Biochemist: The target is a bacterial Smr domain-containing protein, possibly just one domain of it. The site is a largely helical surface with adjoining loops, mixing acidic and hydrophobic side chains.

The target sequence is: MRRADSPSAGMFLQTPGNTLDLRGMYVDDALPEVDVFLDRLSLAHAPHIFLIHGHGTGALKTGVRRHLTTSPYAKRFLPAPREQGGDGVTIVVLA

The starting minibinder is: SEEDEKIDREMKEGFFEFSLEMNEGFKEFADEFEKALEEAGLDPEIVDMIMEIVTRLYFRFMLGIKLGFYAFLKQFRKAAAARAAQ

Backbone model:
């Protein structure tokens, strides 16, 4: 049985362990969960994480991304490529 | 109420700006501290170890502050909702 090959250069590997699903949460309930997740994955020396926020009214997407600008755990962040969820997902590169 | 919503927004905006200022202050402190360790003649490997510890301490300090702020917001909103139901 053939497995998917390793990600190519520039791709971000997604696993269940580095992905946090925030859909359905109010922004202010999601933010502490993001911070705890960032801390946990940073401690594990993960190079990046995935935050699933979806679209909805846009409040969760905007609120999470704005929150990331204040996070000392985050080196930078970007929307995921289409095959990894697109603009409904934010990839955070850990500091 | 509109007053409660305004207070909520103002607290969140104030905390947002506070967090940015804290990060900038820490970055400046960390740069100066690292330079001081290098000027003291410490082995680069030791300097890196110290700076990792210092940065981790800052991350955890800010995590605690942020979690405390969101717990406070939750209590504020609970009280505001109770007033609106009267």
């Amino acid at each position: 049985m053939r497995r998917a090959d390793s990600p190519s250069a520039g791709m971000f590997l997604q696993t269940p362990g580095n992905t946090l699903d925030l859909r359905g949460m109010y922004v202010d309930d999601a933010l502490p969960e993001v911070d705890v997740f960032l801390d946990r994955l940073s401690l594990a020396h993960a190079p990046h994480i995935f935050l699933i926020h979806g679209h909805g009214t846009g409040a969760l997407k905007t609120g999470v991304r704005r929150h990331l600008t204040t996070s000392p755990y985050a080196k930078r962040f970007l929307p995921a490529p289409r095959e990894q969820g697109g603009d409904g997902v934010t990839i955070v590169v850990l500091a | 109420s509109e007053e409660d919503e305004k207070i909520d927004r103002e607290m969140k905006e104030g905390f947002f700006e506070f967090s940015l200022e804290m990060n900038e202050g820490f970055k400046e402190f960390a740069d100066e501290f690292e330079k001081a360790l290098e000027e003291a003649g410490l082995d680069p490997e030791i300097v890196d170890m110290i700076m990792e510890i210092v940065t981790r301490l800052y991350f955890r300090f800010m995590l605690g502050i942020k979690l405390g702020f969101y717990a406070f917001l939750k209590q504020f909103r609970k009280a505001a909702a109770a007033r609106a139901a009267q």

How do they meet?

Structural biologist: The binder's first helix lies mainly by target R66 and T70. Its second runs along the target stretch from D28 to L43 and touches the loop carrying P72 and Y73. Every structure and effect here is computed, with no laboratory measurement behind it. Each mutant is compared with the parent, the best design so far.

Biochemist: What do K12R and R56L together do to the strength of the complex?

Structural biologist: They are predicted to weaken it greatly. In the parent, binder K12 forms a salt bridge with target D28, while binder R56 hydrogen-bonds to S42 and rests against L43. Leucine cannot make those side-chain hydrogen bonds, but the mutant has no reliable modelled placement, and neither change can be singled out.

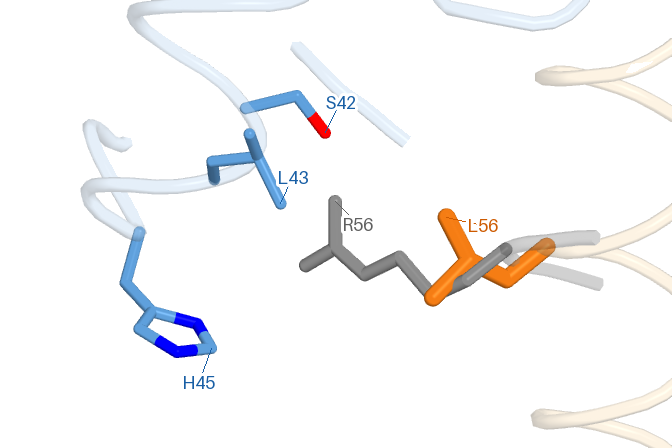
R56L beside target S42, L43 and H45, with the old side chain gray, the new one orange and target residues blue. Dashes in these pictures mark polar contacts in a single prediction; only those that persist from model to model count as bonds in the text.

Biochemist: If we make F59V and R60Y, do we lose affinity?

Structural biologist: Yes, predicted affinity falls sharply. Binder F59 lies against target P72 and Y73, and binder R60 forms a salt bridge with D39. Valine shortens the reach toward the loop, and tyrosine removes the positive charge. Either could matter, since the mutant settles into no convincing pose.

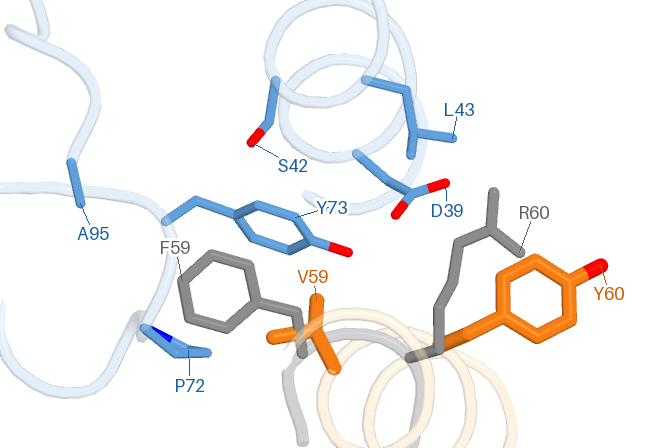
F59V and R60Y near target D39, P72 and Y73.

Biochemist: K66R with R77K: keep or toss, binding-wise?

Structural biologist: Keep; predicted binding improves greatly. Binder K66 hydrogen-bonds to the side chain and backbone of target T70. Arginine retains that, and adds a hydrogen bond to H67 and a salt bridge with D35. Binder K77 preserves the old arginine's salt bridge with D28, with less packing. The broad guanidinium group at 66, able to engage several partners, is the plausible source of the gain, though it isn't tested alone. Both changes enter the parent.

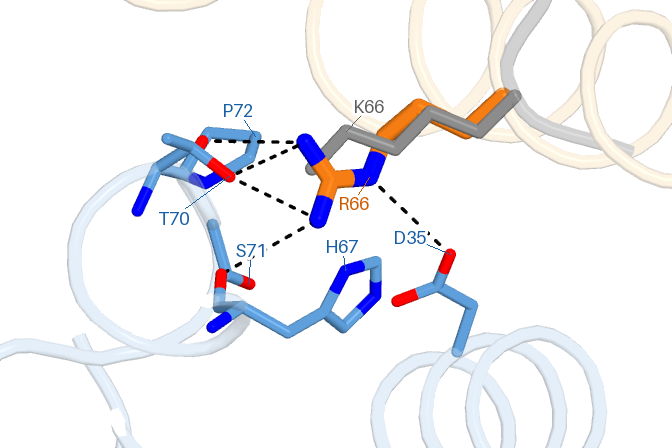
K66R among target D35, H67 and T70.

Biochemist: Do F16Y and N23L leave the binder's affinity intact?

Structural biologist: No, computed affinity drops steeply. Binder Y16 sits against target R66 and T70, as the phenylalanine does. Binder L23 trades asparagine's hydrogen bond to the T70 backbone for packing against T70 and P72. Farther off, binder L67 loses touch with target V36, and binder Y70 with target H67. That suggests a shifted fit, without showing which change causes it.

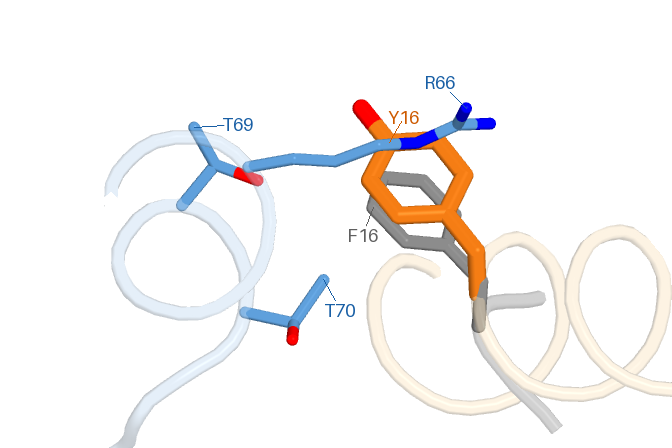
F16Y beside target R66, T69 and T70.

Biochemist: What do D8Y and Y70N do to the complex?

Structural biologist: They weaken it considerably in the prediction. Binder Y8 replaces an awkward meeting of like charges with a hydrogen bond to target D28. But binder Y70 covers target L31, P32 and H67, whereas asparagine reaches only P32. I suspect the lost ring costs more than the new bond returns.

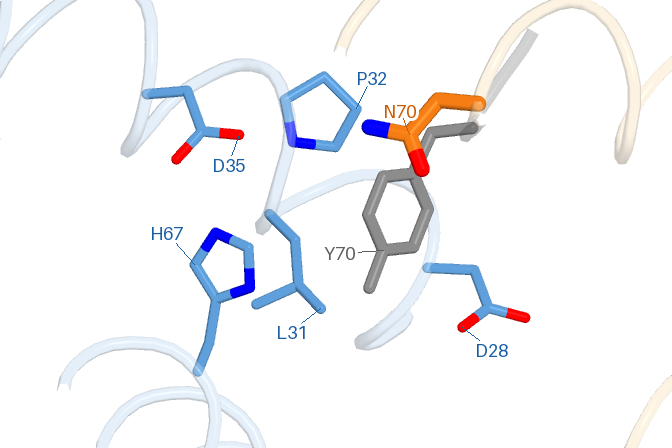
Y70N near target L31, P32 and H67.

Biochemist: If we make R60Q alone, do we lose affinity?

Structural biologist: Yes, the predicted loss is large. Binder R60 both lies against target D39 and pairs with its charge. Glutamine is polar but shorter and neutral, and the mutant has no dependable docked arrangement. Together with the mutant containing R60Y, this suggests the salt bridge is an anchor.

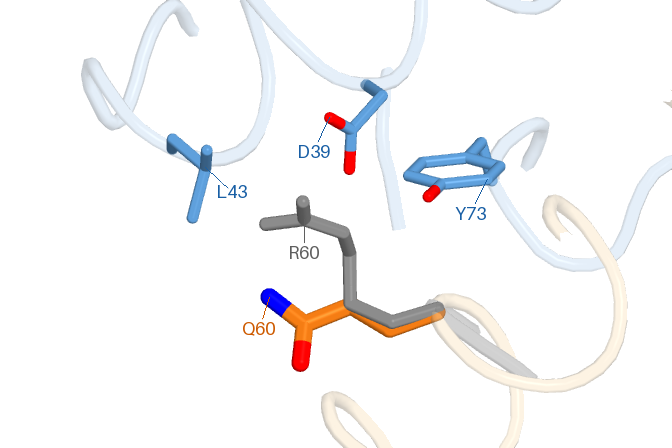
R60Q laid onto the parent's pose, near target D39, L43 and Y73.

Biochemist: F59R: keep or toss?

Structural biologist: Keep; modelled binding improves. Like the phenylalanine, binder R59 packs against target P72 and Y73, and its backbone still hydrogen-bonds to Y73. It also adds a hydrogen bond to the backbone of P72. A long side chain with a polar tip probably suits this loop by supplying both contact surface and a donor. R59 joins the parent.

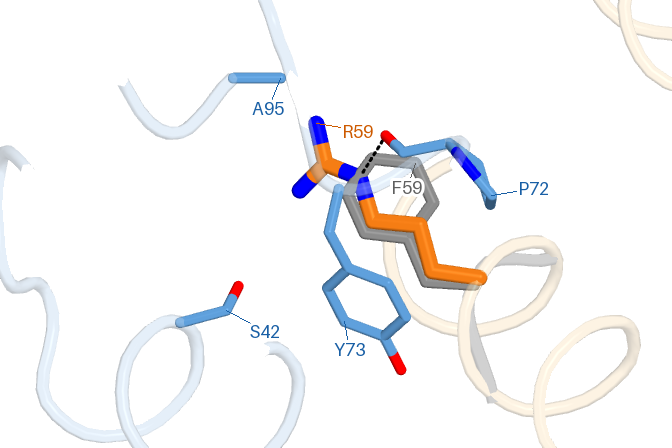
F59R beside target P72 and Y73.

Biochemist: Does F16N leave affinity intact?

Structural biologist: No, predicted affinity drops a long way. Binder F16 spans target R66 and T70, but asparagine touches only T70. Binder E13 also loses its salt bridge with target R66, and added packing between binder R56 and target L43 doesn't make up for it. The ring may help hold the target's arginine in position.

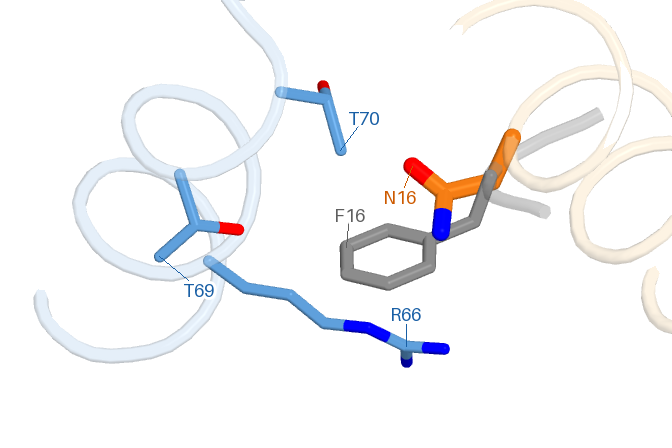
F16N near target R66, T69 and T70.

Biochemist: What does L63Y do to the strength of the complex?

Structural biologist: It is expected to weaken it severely. Binder L63 nestles against target D35 and D39, in the middle of the interface. With tyrosine, no trustworthy pose emerges, so I can only infer that the larger, rigid ring doesn't fit between the helices.

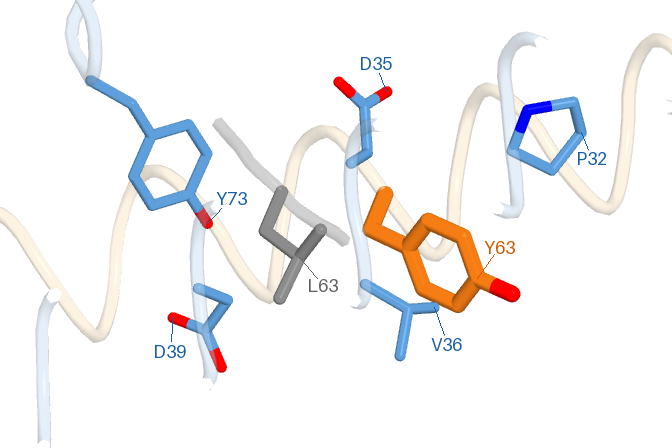
L63Y among target D35, V36 and D39.

Biochemist: If we make K12Y and E52N, do we lose affinity?

Structural biologist: Yes, computed affinity falls heavily. Binder Y12 gives up the salt bridge with target D28, instead touching L31 and hydrogen-bonding to H67. Binder E52 only grazes target H45, and asparagine makes no lasting contact. Binder Y70 gains hydrogen bonds to target D35 and H67, to no net benefit. The missing charge at 12 is the likelier cause, though the changes come together.

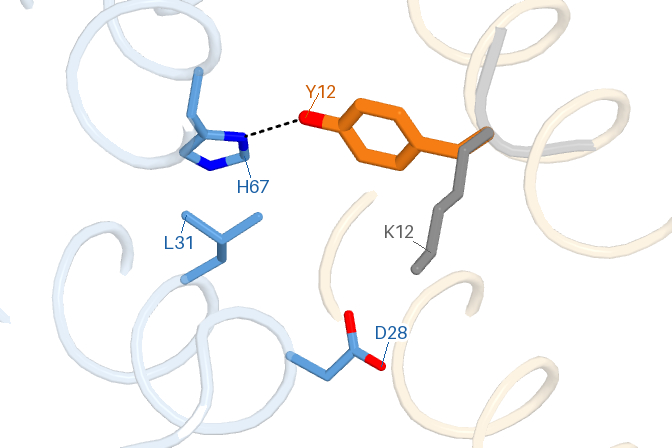
K12Y near target D28, L31 and H67.

Biochemist: S19K with L67F: keep or toss?

Structural biologist: Toss; predicted binding is much worse. Binder K19 keeps serine's contact with target T70 and adds a hydrogen bond. Binder F67 adds D35 to leucine's partners, P32 and V36. However, binder R66 stops hydrogen-bonding to target H67, and the backbone of binder R59 lets go of Y73. The extra bulk at one or both positions may push established contacts out of alignment.

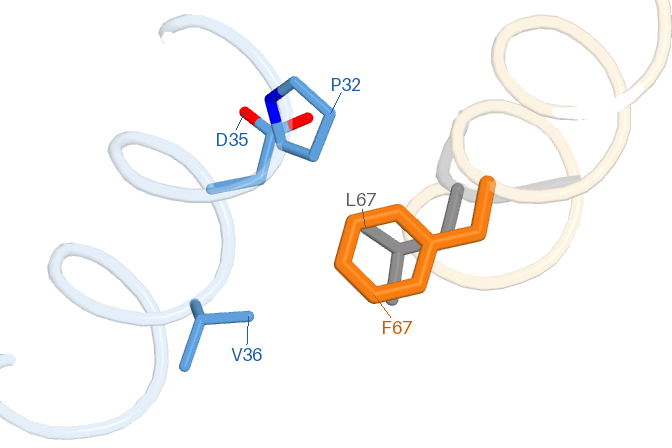
L67F against target P32, D35 and V36.

Biochemist: Does F16H leave affinity intact?

Structural biologist: No, modelled affinity drops, though less than with asparagine. Binder H16 still lies against target R66 and T70, and even hydrogen-bonds to T69, so the contacts alone don't explain the loss. Perhaps this patch prefers a wholly nonpolar ring, which would also fit the mutants carrying asparagine and tyrosine here.

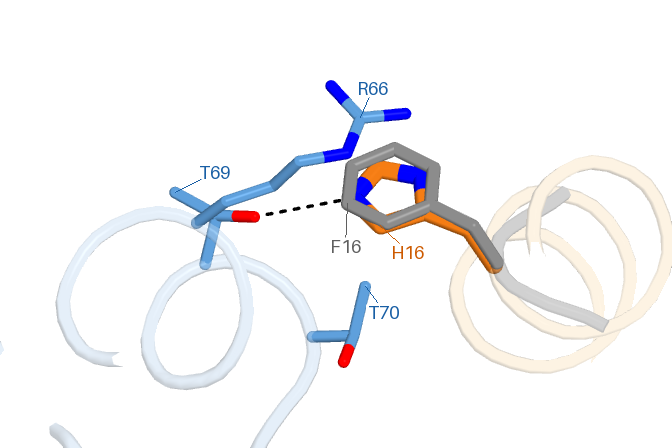
F16H beside target R66, T69 and T70.

Biochemist: What does E52D do to the complex?

Structural biologist: Nothing notable is predicted. Binder E52 just brushes target H45, and the shorter aspartate has no consistent partner, so there is probably little to lose at this edge. That also points toward K12Y in the earlier pair. The parent retains E52.

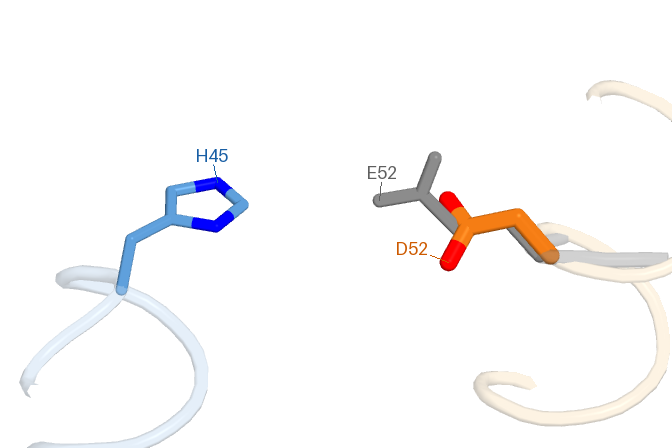
E52D near target H45.

Biochemist: If we make E13D, do we lose affinity?

Structural biologist: No, predicted affinity is about the same. Binder D13 maintains glutamate's salt bridge with target R66, while the binder's own R66 gains some packing against target H67. The flexible target arginine can presumably reach either acid. With no clear gain, E13 stays.

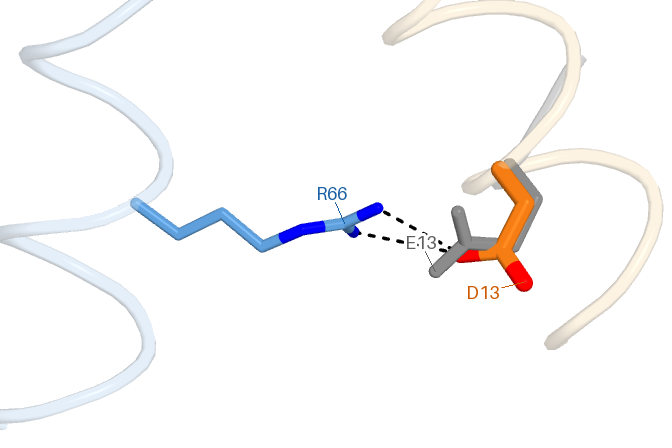
E13D beside target R66.

Biochemist: N23L with R59Q: keep or toss?

Structural biologist: Keep; computed binding improves. Binder L23 gives up the hydrogen bond to the backbone of target T70 and lies across T70, S71 and P72. Binder Q59 preserves arginine's packing and hydrogen bonds at P72 and Y73, so a positive charge seems unnecessary there. Neither change can take sole credit, and both enter the parent. Leucine's acceptability here casts suspicion on F16Y in their earlier pairing, although position 59 also differs.

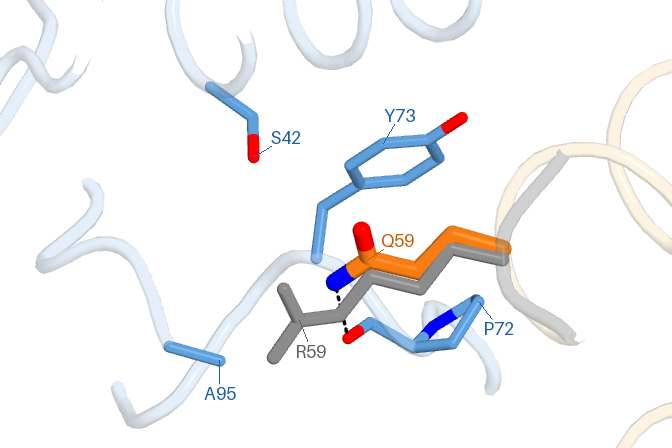
R59Q beside target P72 and Y73.

Biochemist: Do E13D and Y70D leave affinity intact?

Structural biologist: No, predicted affinity drops markedly. Binder D13 again keeps the salt bridge with target R66. Binder D70 touches P32 but loses tyrosine's contacts with L31 and H67, and brings a negative charge close to target D35. Since E13D alone makes little difference in the previous parent, Y70D is probably responsible, echoing the mutant with Y70N.

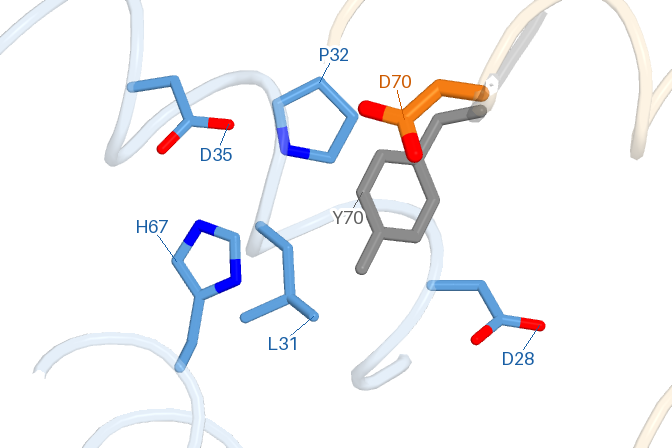
Y70D near target L31, P32, D35 and H67.

Biochemist: Which design comes out best overall?

Structural biologist: The one carrying N23L, F59Q, K66R and R77K. Its interface is confidently modelled, and its predicted binding is far better than that of the starting design.

Its sequence is: SEEDEKIDREMKEGFFEFSLEMLEGFKEFADEFEKALEEAGLDPEIVDMIMEIVTRLYQRFMLGIRLGFYAFLKQFKKAAAARAAQ

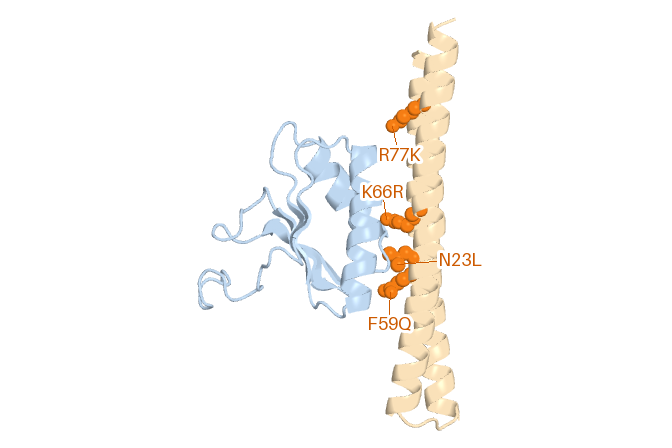
The whole final complex, with the target pale blue, the binder pale orange and side chains that differ from the start shown as orange spheres.

Biochemist: So what does this target want from a binder?

Structural biologist: The predictions favor positive charges facing its acidic stretch: binder R60 at D39, binder R66 at D35, and binder K12 and K77 at D28. The evidence is most direct for R60. Opposite target R66, either acid serves at binder position 13.

They also favor well-fitted packing, with binder F16 against target R66 and T70, binder Y70 over L31, P32 and H67, and leucines at binder 63 and 67. Near target P72, they favor a long hydrogen-bond donor at binder 59, and the best design pairs glutamine there with leucine at 23.

They argue against neutralizing binder R60, making position 16 more polar, putting a small polar or acidic residue at 70, or crowding the centre with aromatic rings at 63 and possibly 67. On this surface, an extra hydrogen bond appears worthwhile mainly when the existing packing and charge pairs survive.